Design review of a minibinder against an archaeal NEW3 domain protein

The target is an alpha-galactosidase NEW3 domain-containing protein from Archaea, possibly a single domain of it.

Target sequence: MALFNIFGKKDSGSELMKGLPFKLVSEWTPYRLYSGKRSSSSLSMRVKNMTKETLLTSIVIQLPDQLSFDEIGVSKEKEMRLGDLAPGEERELRAEVFNNLKADPGEYTVSLTAIAHYRDYGHVLNAIKKKALINVV

Starting binder sequence: MSEEEIELLDKLSEIYRKKVEEILKKYNLNESQKKQLIRQVGPRLMGGRFEEAFNSIKDVVPEELAKKVLDDLAKLFKKGIEKYEKEQQ

The predicted pose of the binder on its target:
Amino acid sequence: MALFNIFGKKDSGSELMKGLPFKLVSEWTPYRLYSGKRSSSSLSMRVKNMTKETLLTSIVIQLPDQLSFDEIGVSKEKEMRLGDLAPGEERELRAEVFNNLKADPGEYTVSLTAIAHYRDYGHVLNAIKKKALINVV
Amino acid sequence: MSEEEIELLDKLSEIYRKKVEEILKKYNLNESQKKQLIRQVGPRLMGGRFEEAFNSIKDVVPEELAKKVLDDLAKLFKKGIEKYEKEQQ
Repeated sequence: MALFNIFGKKDSGSELMKGLPFKLVSEWTPYRLYSGKRSSSSLSMRVKNMTKETLLTSIVIQLPDQLSFDEIGVSKEKEMRLGDLAPGEERELRAEVFNNLKADPGEYTVSLTAIAHYRDYGHVLNAIKKKALINVV
Repeated sequence: MSEEEIELLDKLSEIYRKKVEEILKKYNLNESQKKQLIRQVGPRLMGGRFEEAFNSIKDVVPEELAKKVLDDLAKLFKKGIEKYEKEQQ
């Protein structure tokens, strides 16, 4: 495979960009939502800095159209700014997710992105993406 | 990270962001897709994680556009590839 390294560097400076900087896990409580009525579930997330460097960290959660962070169905994306995570530090987060009466029975995908920043939250060093699946019954 | 590494990342990030703006216009993409190209795809490409980068593009744009977007973004790395290939001769 051809190497796309525009830095031209041969050293560990690029290691923070190549590796997986976080371990990210999530869980729903309750583990499902209900079609045809208002229901909600708490999304619990744990993010751990797997590197040897302090990482300025944020989490972005993106919902499908049928779900929302509010009861009226408007908010589809949430950014959580965590500040610095020390090497090996783990942080727990929670967000409430609502069925806004639009969700038919089925499996829905919520996108979770953990982002390592340099300088400030406007600059991205690395990121990982995970999917959190929830059933509507 | 050293100040030198930060300045290099700033230059590369700016170049990448300008290319993303071109791609937004070319394929009529929105601000959410712009953010994802910067957050997800950019770091993967710069870190050499090309399969992950391509898969990330498929999550951001309609699938029929994913290869076209990848090809446009890959143009930024052409000189690096050519230099690498010359050094292997």

The structures here are modeled and every binding effect is a prediction drawn from them, not a measurement.

1. With I6L in the binder's first helix, affinity for the target will probably decrease. Neither version docks in a well-defined way, so contacts cannot explain why moving the side chain's branch point matters. The starting design remains the parent, the best design so far, on which each step builds.

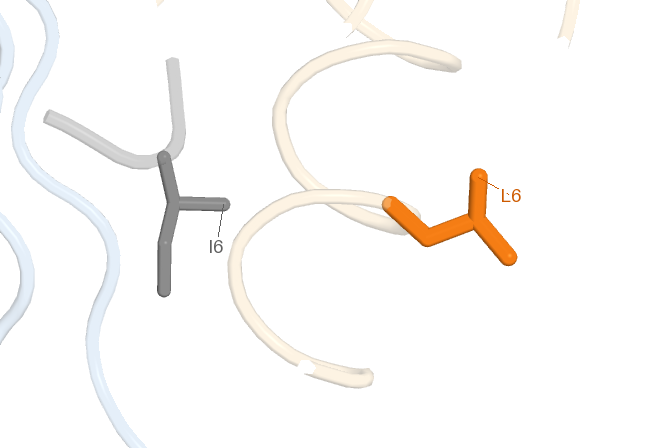
I6L, with the old side chain in gray and the new in orange; target residues, blue in the close-ups, are too distant to be drawn here. These views use one predicted model apiece and draw its polar contacts as dashes; some don't hold up in repeat predictions, and the text doesn't count them.

2. As far as predicted binding goes, L9N in helix 1 is detrimental. A hydrophobic side chain gives way to a small polar amide that is less suited to a helix. Either property could matter, but there is no dependable pose to judge from, and L9 stays.

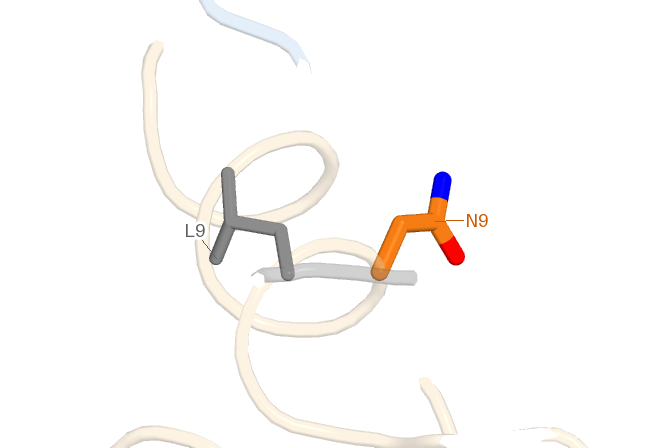
L9N on the binder, with no target residue near enough to show.

3. With D10Y, also in helix 1, the binder is expected to grip the target worse. The replacement trades a negative charge for a bulky aromatic ring. The binder's placement is uncertain before and after, which leaves the cause open, and the parent is unchanged.

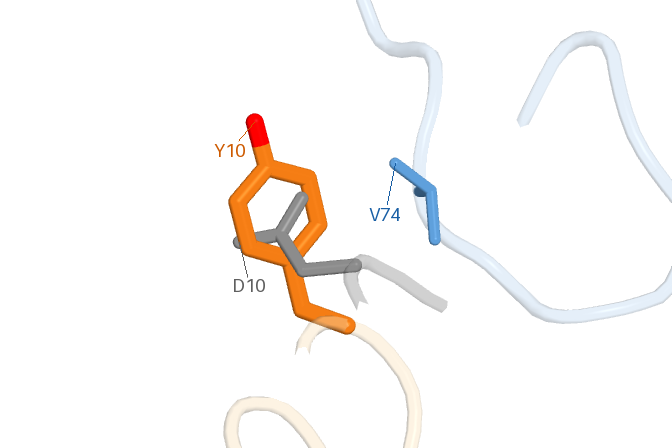
D10Y, shown with target V74.

4. Adding F77L to binder helix 4 should make binding about the same. Leucine keeps the position hydrophobic with less bulk, but the binder still finds no settled site, so this says little about what the position needs. F77 is retained.

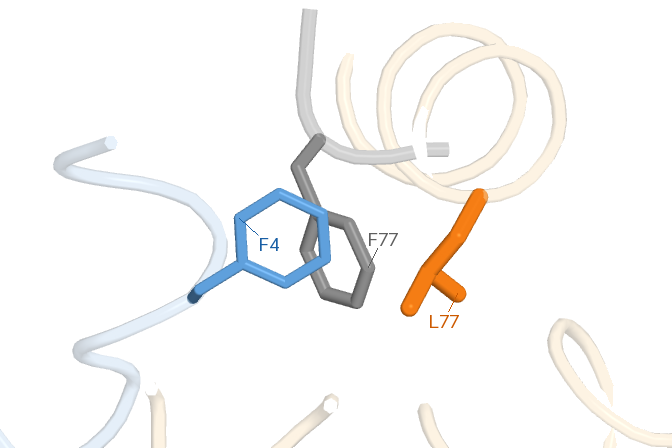
F77L, shown with target F4.

5. This step tries E5S+R39L+G47M, and binding drops in the model. Two charges disappear, one each from binder helices 1 and 2, and a helix 2 glycine gains a long side chain. There are no reliable contacts to compare and no way to separate the three effects. None is carried forward.

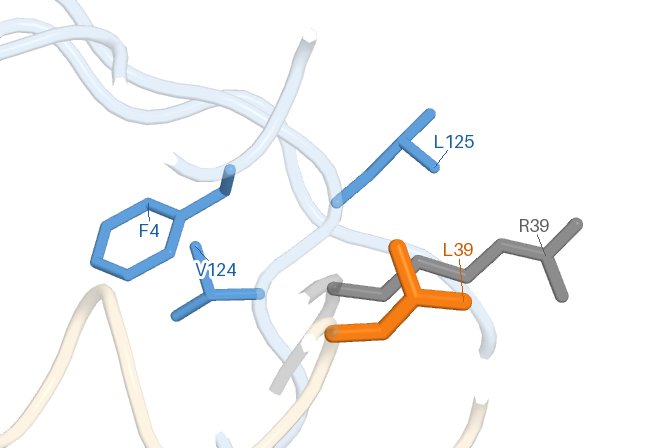
R39L, shown with target F4, V124 and L125.

6. Carrying L9F+R17Q, the modeled complex appears less stable than the parent's. Binder helix 1 gains an aromatic ring and loses a positive charge. Docking remains unresolved, so the loss cannot be traced to either replacement, and both are dropped.

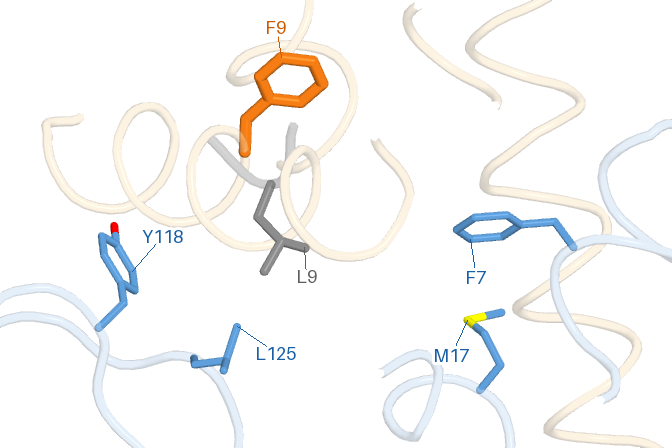
L9F, shown with target F7, M17, Y118 and L125.

7. With G47S+F50P, affinity is predicted to fall. Serine adds a small polar group to binder helix 2, while proline removes an aromatic ring and constrains the backbone in helix 3. No trustworthy interface is available to explain the result, and the starting design is still the parent.

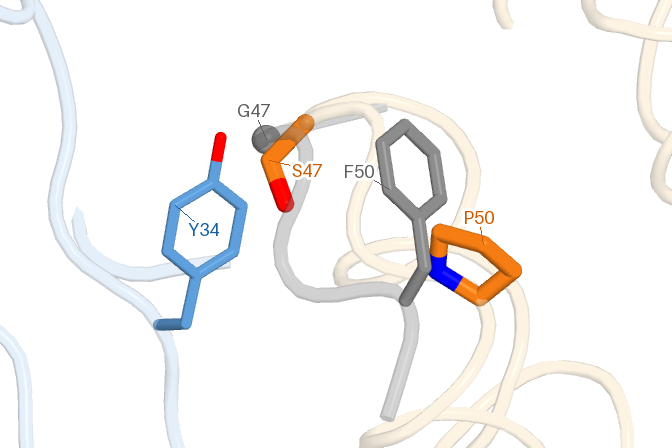
G47S+F50P, shown with target Y34.

8. For binding the target, D10R+L12K is computed to be detrimental. One charge is reversed and a hydrophobic residue becomes charged, making binder helix 1 considerably more positive. That may be unfavorable, although neither design docks clearly enough to show why. The pair is discarded.

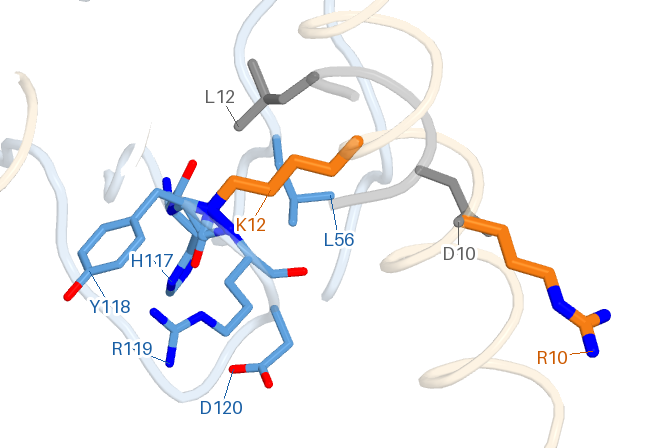
D10R+L12K, shown with target L56, H117, Y118, R119 and D120.

9. With S13T in helix 1, the binder is predicted to grip the target far better. A well-defined pose emerges, in which binder T13 hydrogen-bonds to Y118 in a target loop. Threonine keeps serine's hydroxyl and adds a methyl group, which may help hold the hydroxyl in a useful orientation. One hydrogen bond may not account for so large a change, but the replacement is tested alone and earns the credit. This design becomes the parent.

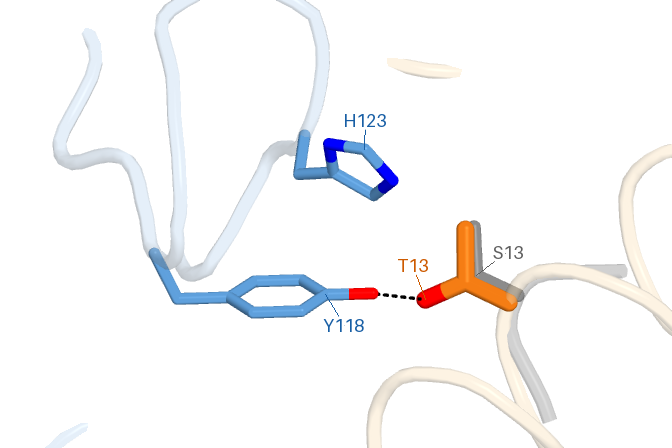
S13T, shown with target Y118 and H123.

10. Adding E5K to the binder should make binding much weaker. In the parent, E5 of helix 1 hydrogen-bonds to target S12 and the backbone of target G13; with lysine, the defined pose is lost. Those target residues begin a helix, where exposed backbone amides generally suit a negative charge, so a positive one is plausibly unwelcome. E5 stays.

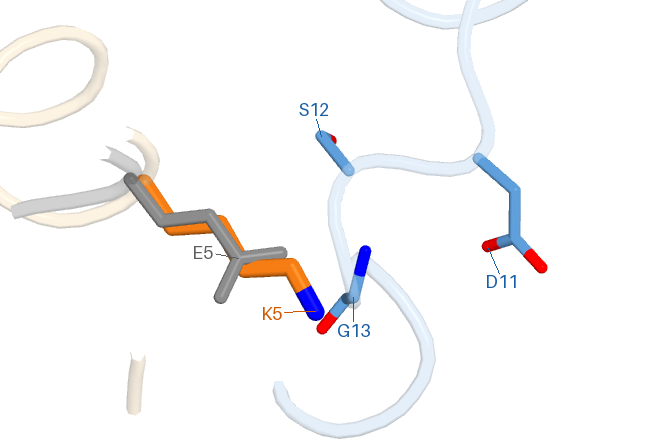
E5K, shown with target D11, S12 and G13.

11. This step tries I6L+Q40L, and modeled binding rises sharply. In binder helix 1, I6 only grazes target Y118 and R119, whereas L6 rests against both. In helix 2, Q40 contacts target K129 alone, whereas L40 lies along A127, I128 and K129 of that strand. Elsewhere, binder E3 gains a salt bridge to target R119, binder D10 packs against the same arginine, and binder L12 meets target I6. The leucines seem to fit these surfaces more snugly, though their shares of the gain cannot be separated. Both enter the parent.

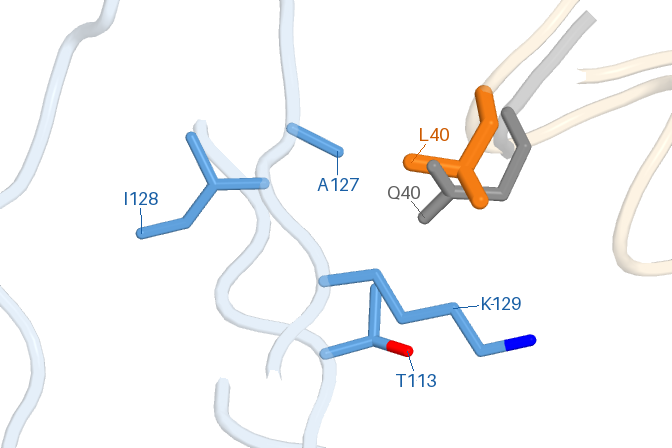
Q40L, shown with target T113, A127, I128 and K129.

12. Carrying L9R, the complex appears far less stable than the parent's in the model. Binder L9 sits against target M17 and Y118. Arginine keeps both neighbors and also reaches target L125, but it brings a charge into a largely hydrophobic patch. The cost of shielding that charge from water probably outweighs the added contact, and L9 is kept.

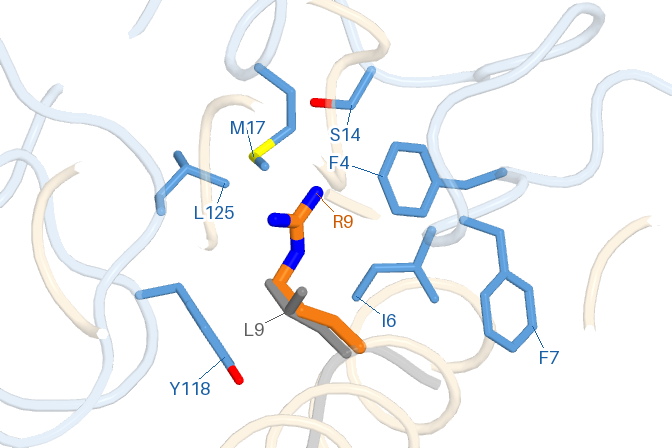
L9R among target residues including F7, M17, Y118 and L125.

13. With E7L+K78Q+I81R, predicted affinity decreases steeply. In the parent, E7 of helix 1 only brushes target R119, while K78 and I81 of helix 4 lean on target L3, with I81 also meeting target I6. The variant no longer docks in a definite way. A charged arginine facing those hydrophobic residues is a plausible cause, but it is not tested alone. All three replacements are dropped.

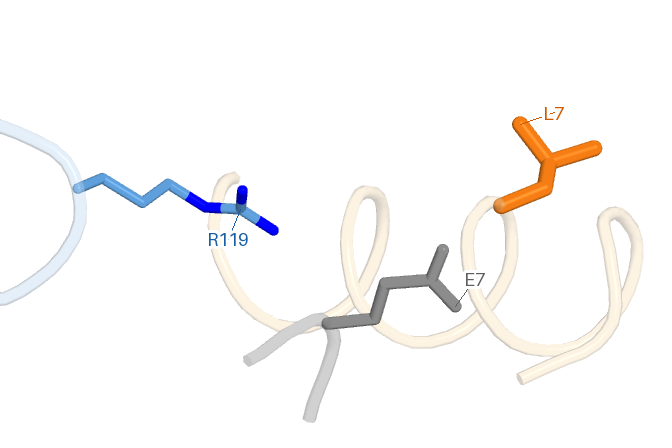
E7L, overlaid on the parent's pose beside target R119.

14. As far as computed binding goes, L8I is neutral. This helix 1 side chain shifts its packing from target I6 to target F7, and binder R49 gains a hydrogen bond to the backbone of target G19. One hydrophobic contact apparently substitutes for another, and the parent keeps L8.

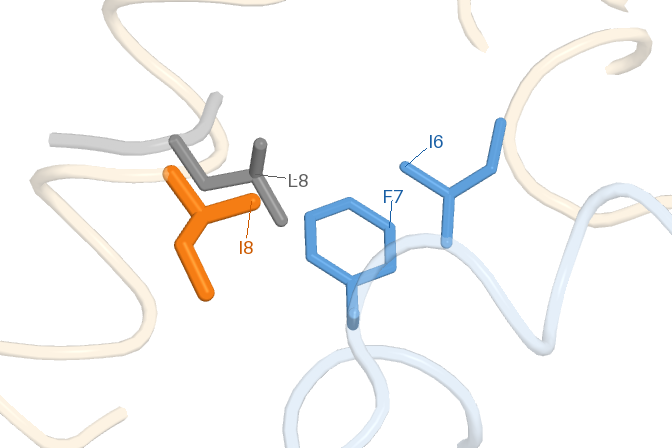
L8I, shown with target I6 and F7.

15. With F50P+L76K+I81V, the binder is expected to grip the target better. Binder positions 50 in helix 3 and 76 in helix 4 make no lasting target contact before or after. Binder I81 packs against target L3 and I6, while the smaller valine only skims the latter. These contacts do not explain the gain, which might come from a change within the binder's own fold. F50P also appears in the unfavorable pair of step 7, so its own effect is unclear. All three pass into the parent.

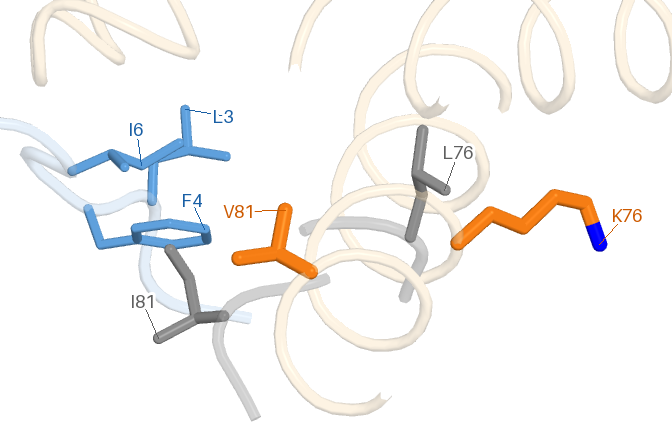
L76K+I81V, shown with target L3, F4 and I6.

16. Adding L6H+R17P to helix 1 should make binding far weaker. The parent's L6 packs against target Y118, and its R17 hydrogen-bonds to the backbone of target G122; the variant has no reliable placement. Histidine is more polar than leucine, and proline both removes the hydrogen-bonding side chain and tends to break a helix. Either could unseat the binder from this target loop, and neither is kept.

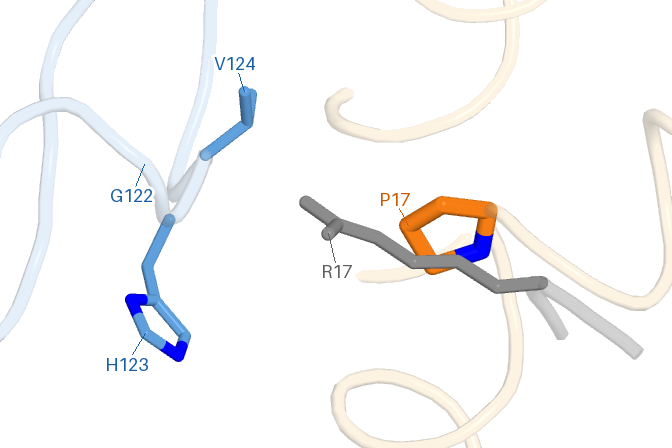
R17P, overlaid on the parent's pose beside target G122, H123 and V124.

17. This step tries E5L+G47S+K78E, and binding holds about steady in the model. Binder L5 gives up glutamate's hydrogen bonds to the backbone of target S12 and G13, but escapes the like charge of target D11 and packs against target F7. Binder S47 sits more firmly on target M17 and K18 than glycine does. Binder K78 rests on target M1, whereas E78 hardly reaches target A2. Binder L8, D10 and R49 also lose interactions with target F7, Y118 and N126, respectively. Gains and losses may cancel, and the parent stands.

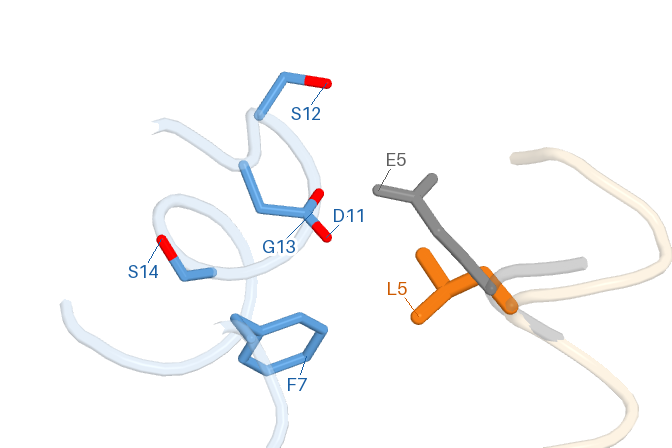
E5L, shown with target F7, D11, S12, G13 and S14.

18. Carrying L8E+L40V, the predicted complex appears much less stable than the parent's. Binder L8 lies against target F7, but glutamate makes no persistent contact. Binder L40 covers target A127 to K129, but the shorter valine only grazes target T113 and A127. Binder P43 gains contact with target V124, while binder E5 loses its bond to target G13 and binder L9 leaves target F7. Poorer hydrophobic packing on both helices is the likely cause, though neither replacement is isolated. Both are rejected.

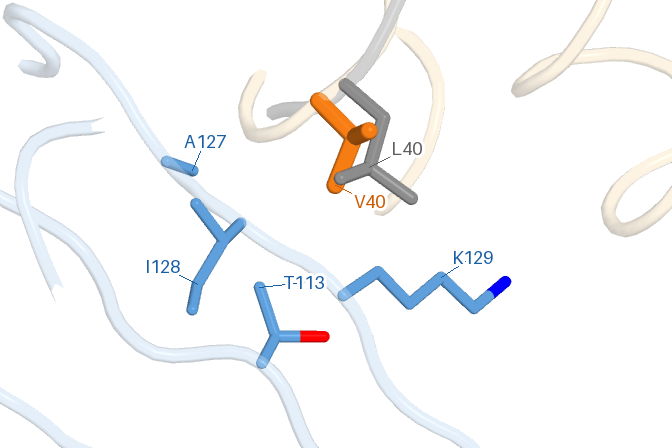
L40V, shown with target T113, A127, I128 and K129.

The best design overall is that of step 15, which carries I6L+S13T+Q40L+F50P+L76K+I81V. It is predicted to bind far better than the starting design, with a confidently modeled interface.

Final binder sequence: MSEEELELLDKLTEIYRKKVEEILKKYNLNESQKKQLIRLVGPRLMGGRPEEAFNSIKDVVPEELAKKVLDDLAKKFKKGVEKYEKEQQ

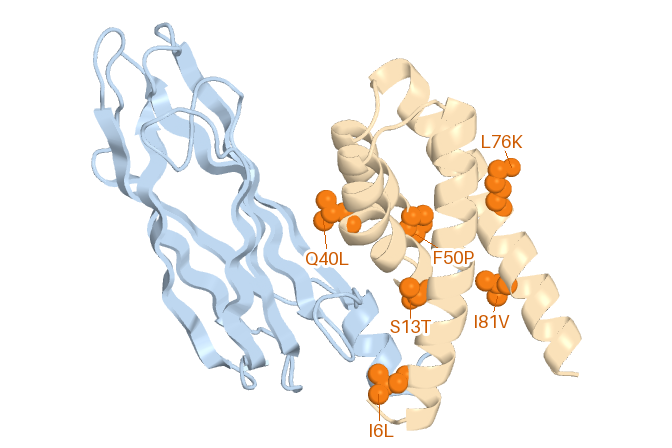
The final complex, with the target in pale blue, the binder in pale orange and side chains that differ from the start as orange spheres.

The predictions favor a binder whose first helix engages the target loop around Y118 and R119. Threonine at binder position 13, bonded to target Y118, has the clearest support. Around it, binder L6 packs on that tyrosine, acidic E3 and D10 pair with target R119, and binder R17 bonds to the backbone of target G122. Binder positions 8, 9 and 12 suit aliphatic side chains facing target I6, F7 and M17, with isoleucine tolerated at 8. On helix 2, the favored design lays L40 along target A127 to K129, supported by hydrogen bonds from binder Q36, R44 and the nearby loop residue R49.

The predictions argue most directly against positive charge at binder positions 5 and 9. Less certainly, because these replacements come in combinations, they disfavor histidine at 6, glutamate at 8, proline at 17, valine at 40 and arginine at 81. A longer reach is not enough here: the favored side chains match the chemistry of the surface they meet.